Target, a bacterial HTH arsR-type domain-containing protein: MTMVAGPPWDGLDKIIHVRARLGIVASLAARGAMSFGDLKETLEMSDGNLSVHVRTLEEAGYLEVTKEFVRRRPRTTMRLTTRGEQAFRDYVDCLESIVSPNNKR

Starting nanobody, numbered sequentially along the chain: EVQLLESGGGLVQPGGSLRLSCAASGRITILAMVAWFRQAPGKERELVSEINWEGNTYYADSVKGRFTISRDNSKNTLYLQMNSLKPEDTAVYYCNAFVVVRRRIGLYWGQGTLVTVSS

None of these binders was made or assayed; all structures and effects on binding are predictions.

Logged A32V in CDR1. Predicted affinity for the target: improved. Ala32 had only grazed the target's helical Leu95, whereas valine rested against it. The two extra methyl groups probably filled a small hydrophobic gap, and this variant became the parent sequence.

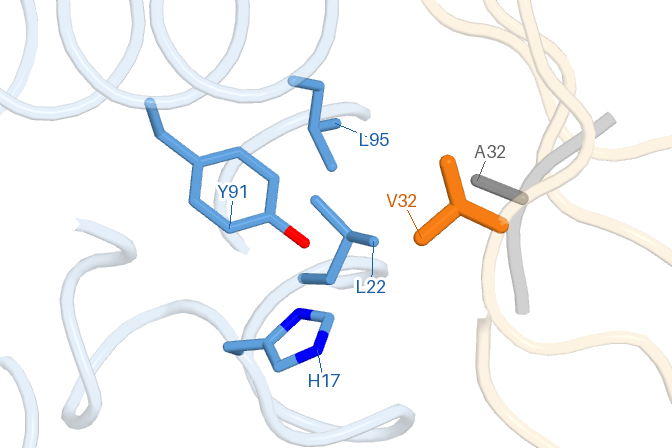
A32V near target Leu22 and Leu95, with the old side chain gray, the new one orange and target residues blue. These views use one predicted model apiece and draw its polar contacts as dashes; the text goes by what most predictions agree on, which may be fewer bonds.

Within the binder, T29L and M33F in CDR1 and V100L in CDR3 increased predicted affinity. Phe33 kept methionine's contacts with the target's His17, Val18, Arg19 and Leu22, though not its backbone hydrogen bond. Position 100 moved from the target's Glu96 to Leu95, a more natural partner for an aliphatic side chain, while Leu29 made only light contact. Binder Arg103 gained a salt bridge to target Glu96, and binder Glu50 lost one to target Arg19. Broader hydrophobic contact may explain the net gain, and all three substitutions were carried forward.

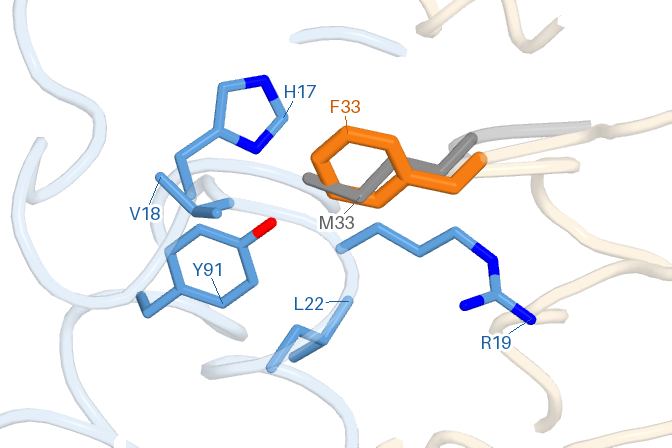
M33F beside target His17, Val18, Arg19 and Leu22.

Status of F33E, L100F and R103P: predicted affinity greatly diminished versus the parent sequence. No reliable binding mode emerged. Glutamate put a charge where Phe33 had covered a partly hydrophobic patch, phenylalanine added bulk beside the target's Leu95, and proline removed the charge that had paired with its Asp93 and Glu96. Any of these could have been responsible.

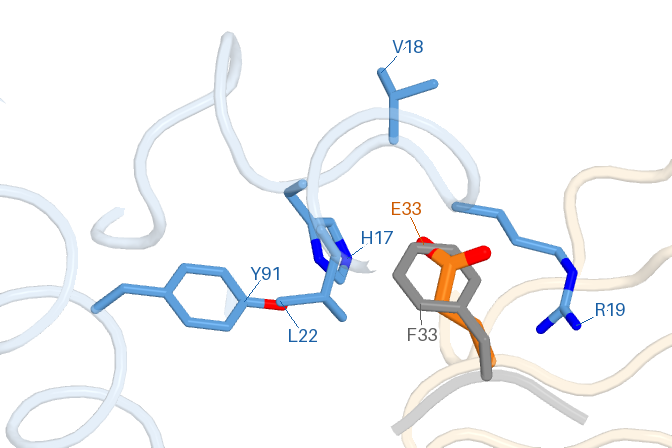
F33E with target His17, Val18, Arg19 and Leu22.

With L29N, F33Q and F98S, the binder was predicted to grip the target about the same. Asn29 made no lasting contact, and Gln33 hydrogen-bonded to the target's His17 while still touching Arg19. In CDR3, Ser98 gave up most of phenylalanine's contact with the target's Arg19, Leu22 and Gly23. Binder Asn96 lost its hydrogen bond to target Arg19, but binder Glu50 regained its salt bridge there. Polar gains may have offset lost packing, and the parent sequence was kept.

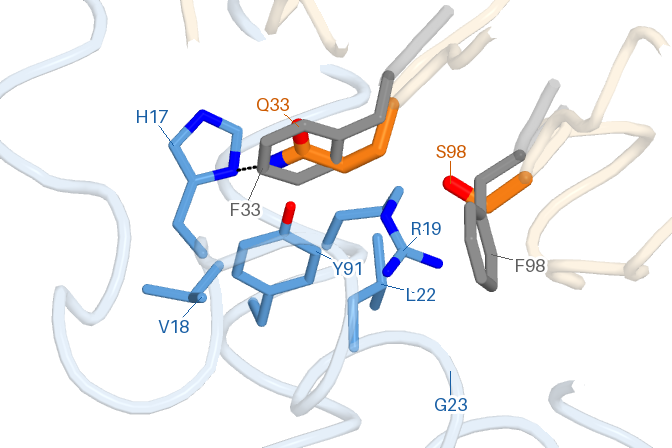
F33Q and F98S around target His17, Arg19, Leu22 and Gly23.

Where I30V, E50D and F98D were made, predicted affinity slipped. Val30 still met the target's Leu95 and Val99, and Asp50 in CDR2 formed a salt bridge with its Arg19. Asp98, however, touched only target Leu22, and binder Arg103 lost its ion pair with target Glu96. Since a small neutral residue had been tolerated at 98, a carboxylate against leucine was a plausible cost.

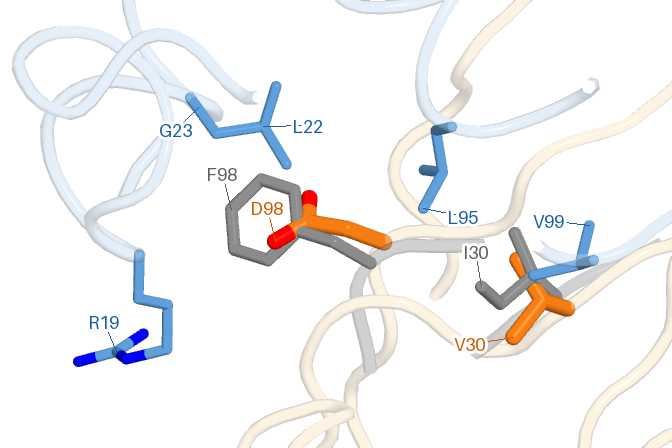
F98D and I30V with target Arg19, Leu22, Leu95 and Val99.

Model output for R103W: impaired binding to the target. Tryptophan preserved the backbone hydrogen bond to the target's Glu96 and lay against Asp93 and Glu96, but arginine's salt bridges to both were gone. This lone substitution suggested that the acidic patch preferred a positive partner to a large aromatic surface.

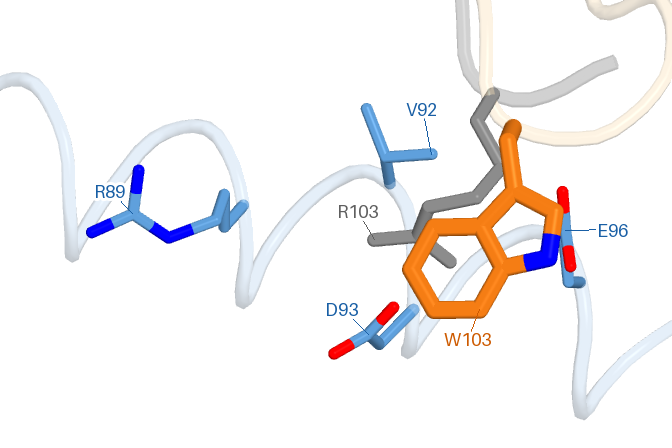
R103W next to target Asp93 and Glu96.

Logged L100F, R103K and I105R, all in CDR3. Predicted affinity for the target: much worsened. The binder could not be placed with confidence. Ile105 had nestled among the target's Leu22, Ala26, Phe88 and Tyr91, an unpromising place to bury arginine's charge. Lysine conserved the charge at 103, but phenylalanine at 100 was again present, so the cause remained ambiguous.

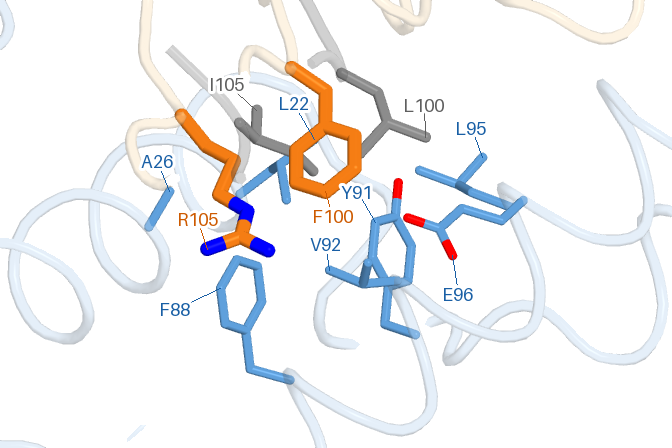
I105R and L100F with target Leu22, Phe88, Tyr91 and Leu95.

Within the binder, V32M, L100R and L107W sharply decreased predicted affinity. No dependable complex was obtained. Val32 had fitted against the target's Leu22 and Leu95, Leu100 against Leu95, and Leu107 had brushed Arg19, Thr42 and Leu43. Every replacement was larger and one was charged, so crowding or charge burial may have disrupted the fit.

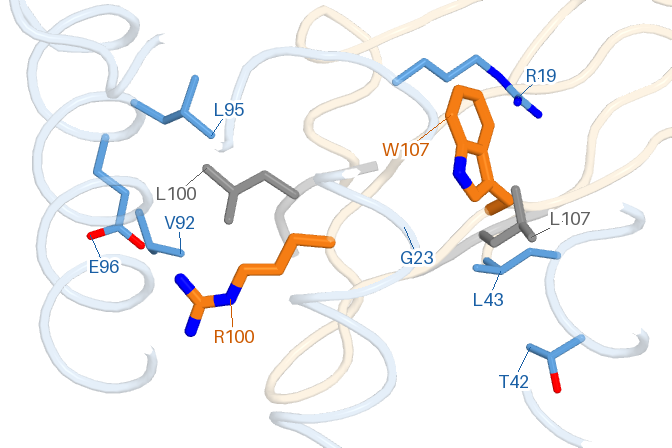
L107W and L100R, overlaid on the earlier design's pose, near target Thr42, Leu43 and Leu95.

Status of L29F, E50D and I105F: predicted affinity diminished versus the parent sequence. Phe105 kept isoleucine's partners and also reached the target's Val92 and Leu95. Neither Phe29 nor Asp50 held a stable contact, although Glu50 had touched target Arg19. The shorter acid or a strained fit of the ring at 105 may have mattered; wider contact there did not ensure a better design.

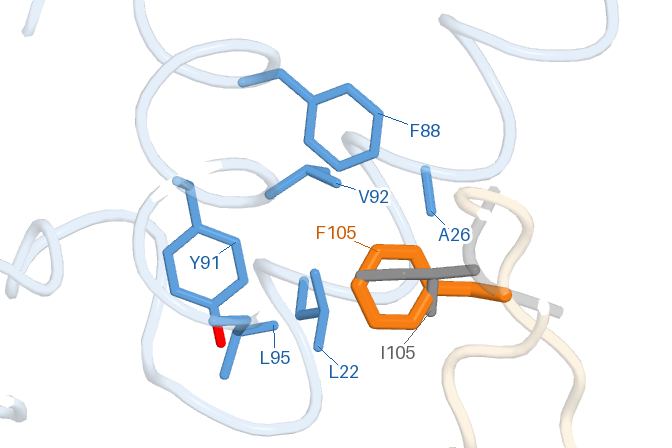
I105F among target Leu22, Ala26, Phe88, Tyr91, Val92 and Leu95.

With N52Q, F98D and L100Y, the binder was predicted to grip the target far worse. Its position on the target became uncertain. Asn52 had only skimmed the target's His17, so suspicion fell more on the other two: a charge at 98 beside target Leu22, and an aromatic ring at 100 beside target Leu95. Both features had appeared in earlier weakened variants.

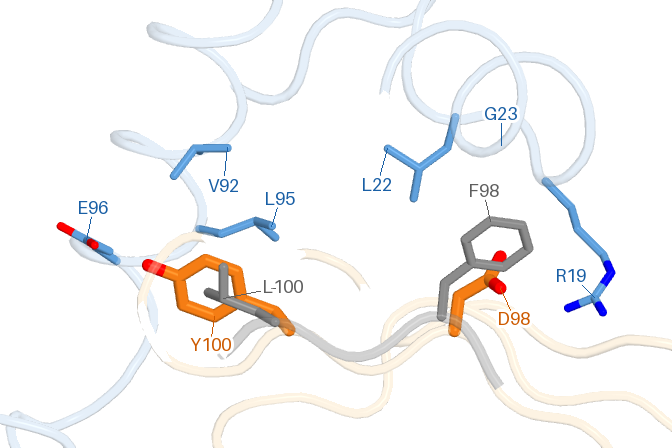
F98D and L100Y with target Arg19, Leu22, Gly23 and Leu95.

Where F33E, E54Y and I105V were made, predicted affinity fell steeply. No credible pose was found. Tyrosine replaced a CDR2 glutamate that had touched the target's Trp9 and hydrogen-bonded to His17, and valine shortened the side chain facing its Phe88 and Tyr91. Glutamate at 33 had now accompanied two lost poses, whereas the similarly sized glutamine had been tolerated, hinting that charge was the difficulty.

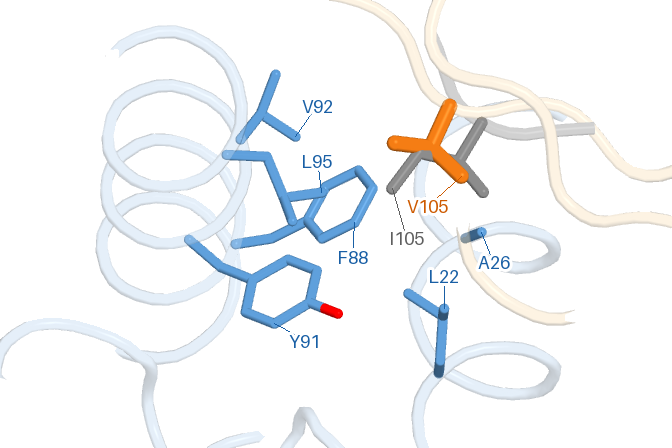
I105V facing target Leu22, Ala26, Phe88 and Tyr91.

Model output for F33N, Y58N and F98L: improved binding to the target. Asn33 covered less surface than phenylalanine but hydrogen-bonded to the target's Arg19. Leu98 maintained contact with target Arg19, Leu22 and Gly23 using less bulk, and binder Leu107 settled against target Thr42. Position 58 had no consistent contact before or after. The new bond or an easier fit at 98 may have helped, and this variant became the parent sequence.

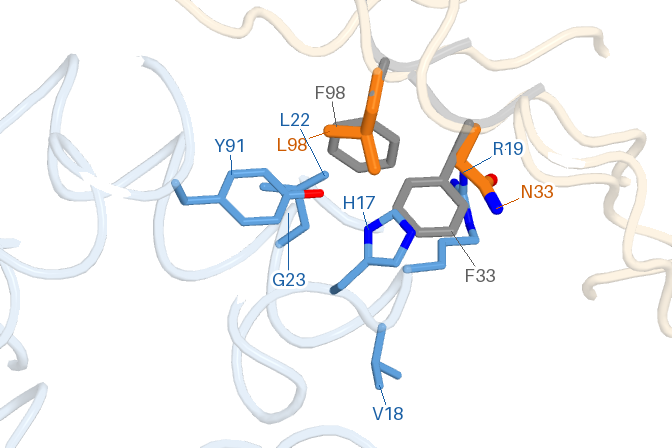
F98L and F33N around target Arg19, Leu22 and Gly23.

Logged N33F, W53F and E54Q. Predicted affinity for the target: improved. Phe33 traded asparagine's hydrogen bond for renewed packing across the target's His17, Val18, Arg19 and Leu22. In CDR2, Trp53 had contacted only target Trp9, while the smaller Phe53 reached Leu12, His17, Leu95 and Ile98, apparently fitting better between the target's loop and helix. Gln54 preserved the contact with target Trp9 and the hydrogen bond to His17 without a charge. Framework Leu47 of the binder also met target Arg19. All three substitutions were carried forward.

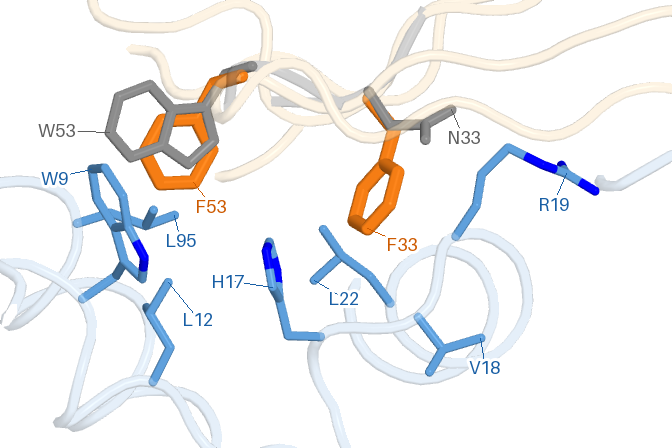
W53F and N33F with target Trp9, Leu12, His17, Arg19 and Leu95.

Within the binder, I30L, V34L and N52D did not appreciably alter predicted affinity. Leu30 held the target's Val99 but let go of Leu95, and position 34 still made no regular contact. Asp52 gained a hydrogen bond to target His17 as binder Gln54 lost its own, which looked like a simple exchange of partners. The parent sequence stayed.

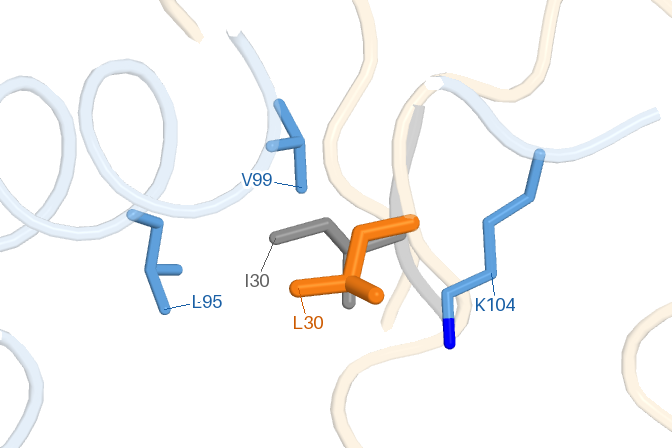
I30L near target Leu95 and Val99.

Status of Q54S, R103F and L107I: predicted affinity diminished versus the parent sequence. Ser54 touched the target's Trp9 but no longer bonded to His17, and Ile107 shifted from target Thr42 to Gly23. Phe103 kept the backbone hydrogen bond to target Glu96, while binder Arg102 formed a salt bridge with that residue. Arg103 had no such bridge in this parent sequence, so the loss more likely reflected the missing His17 bond and thinner packing at binder Leu47, Leu98 and Ile105.

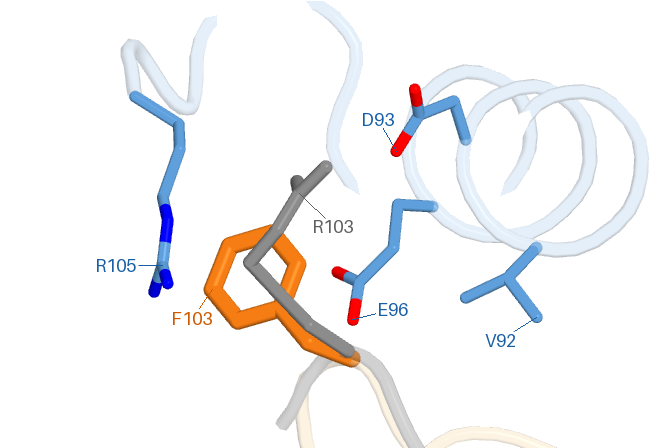
R103F beside target Asp93, Glu96 and Arg105.

With V32P, the binder was predicted to grip the target about the same. Proline met the target's Leu22 and Leu95 just as valine had, suggesting that a compact nonpolar side chain sufficed. Elsewhere, binder Leu107 gained target Leu43 and binder Leu100 lost target Glu96. Valine was retained.

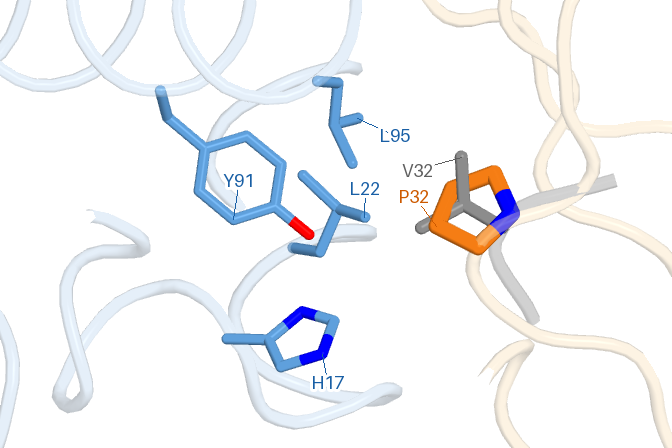
V32P with target Leu22 and Leu95.

Where F33W, Q54V and L107M were made, predicted affinity dropped markedly. Trp33 still touched the target's His17, Val18 and Arg19 but missed Leu22, perhaps because the indole was too large to seat well. Val54 could not maintain the hydrogen bond to target His17, and binder Leu47 parted from target Arg19. Met107 added contact with target Leu43, evidently without compensating.

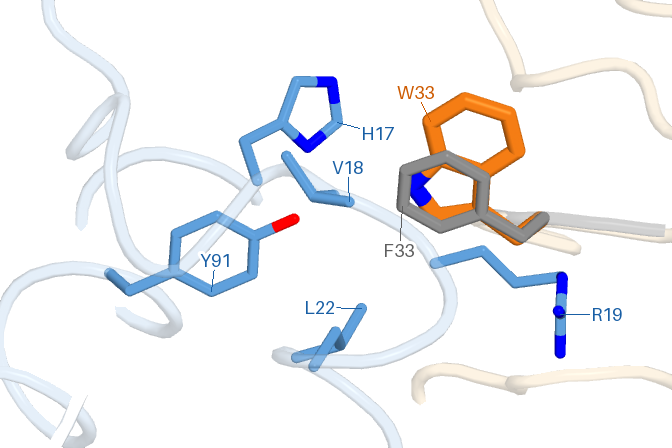
F33W against target His17, Val18, Arg19 and Leu22.

Model output for F33Y, E50R and F53G: severely impaired binding to the target. The binder adopted a different pose, with Tyr33 at the target's Val92 and Glu96 and Arg50 paired with its Asp93 and Glu96. Charge reversal at 50 removed the salt bridge to target Arg19, and glycine removed the ring that had lain against target Leu12, His17, Leu95 and Ile98. Either loss could have destabilized the original arrangement.

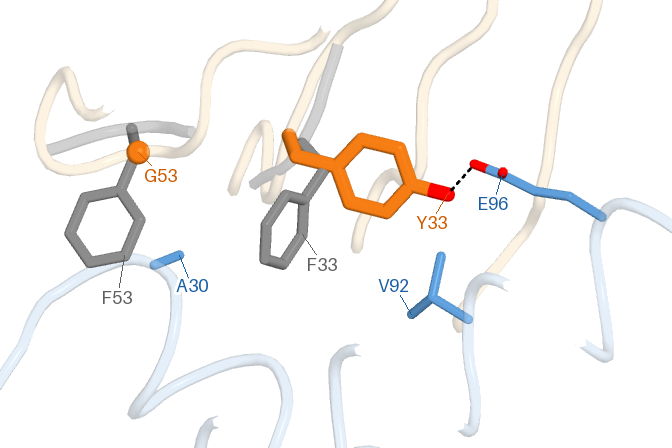
F33Y and F53G near target Ala30, Val92 and Glu96, with the old binder overlaid on the new pose.

Logged V32W, F33Y and E50Y. Predicted affinity for the target: much worsened. The binder found no well-defined position. Tryptophan probably overfilled the space by the target's Leu22 and Leu95, Tyr33 added a hydroxyl to a closely packed ring, and Tyr50 could not form a salt bridge with target Arg19. Their individual effects could not be separated.

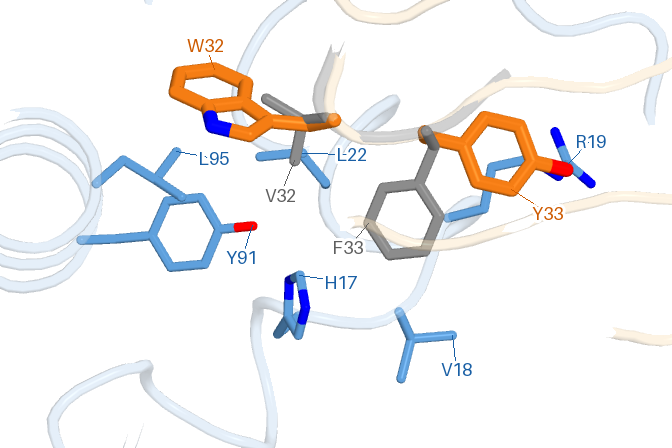
F33Y and V32W, superposed on the earlier design's pose, with target His17, Arg19, Leu22 and Leu95.

The best design was the variant that introduced N33F, W53F and E54Q. It had a confidently modelled interface and was predicted to bind far better than the starting nanobody, from which it differed by T29L, A32V, M33F, W53F, E54Q, Y58N, F98L and V100L.

Final sequence: EVQLLESGGGLVQPGGSLRLSCAASGRILILVFVAWFRQAPGKERELVSEINFQGNTNYADSVKGRFTISRDNSKNTLYLQMNSLKPEDTAVYYCNALVLVRRRIGLYWGQGTLVTVSS

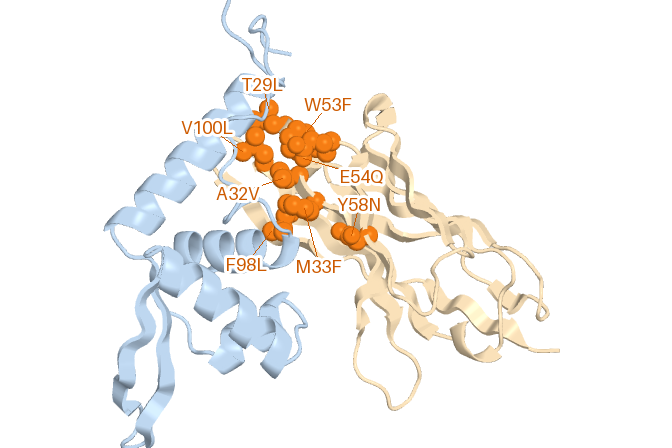
The whole final complex, with the target pale blue, the binder pale orange and side chains that differ from the start as orange spheres.

Overall, the predictions favored moderately sized hydrophobic side chains over the target's helical surface around Leu22, Tyr91 and Leu95. The binder supplied Ile30, Val32, Leu98, Leu100 and Ile105, with Phe33 and Phe53 extending coverage onto the target's loop around His17. Position 32 suited a compact residue, valine or proline. Position 33 also accommodated neutral amides that made a hydrogen bond, although the best design used phenylalanine.

Around that core, the predictions favored matched polar partners in the binder: Glu50 for target Arg19, a hydrogen-bonding group such as Gln54 for target His17, and Arg103 beside target Asp93 and Glu96. Framework Arg45, Leu47 and Trp109 added contacts with the target's Arg19, Thr42 and Glu44, but were never varied.

The predictions disfavored acids at binder positions 33 and 98, side chains larger than phenylalanine at 33, long or bulky ones at 32, aromatics or arginine at 100, and replacement of Glu50, Arg103 or Ile105. Among these, only R103W was examined alone, so the other cautions rest on combined substitutions and remain less certain.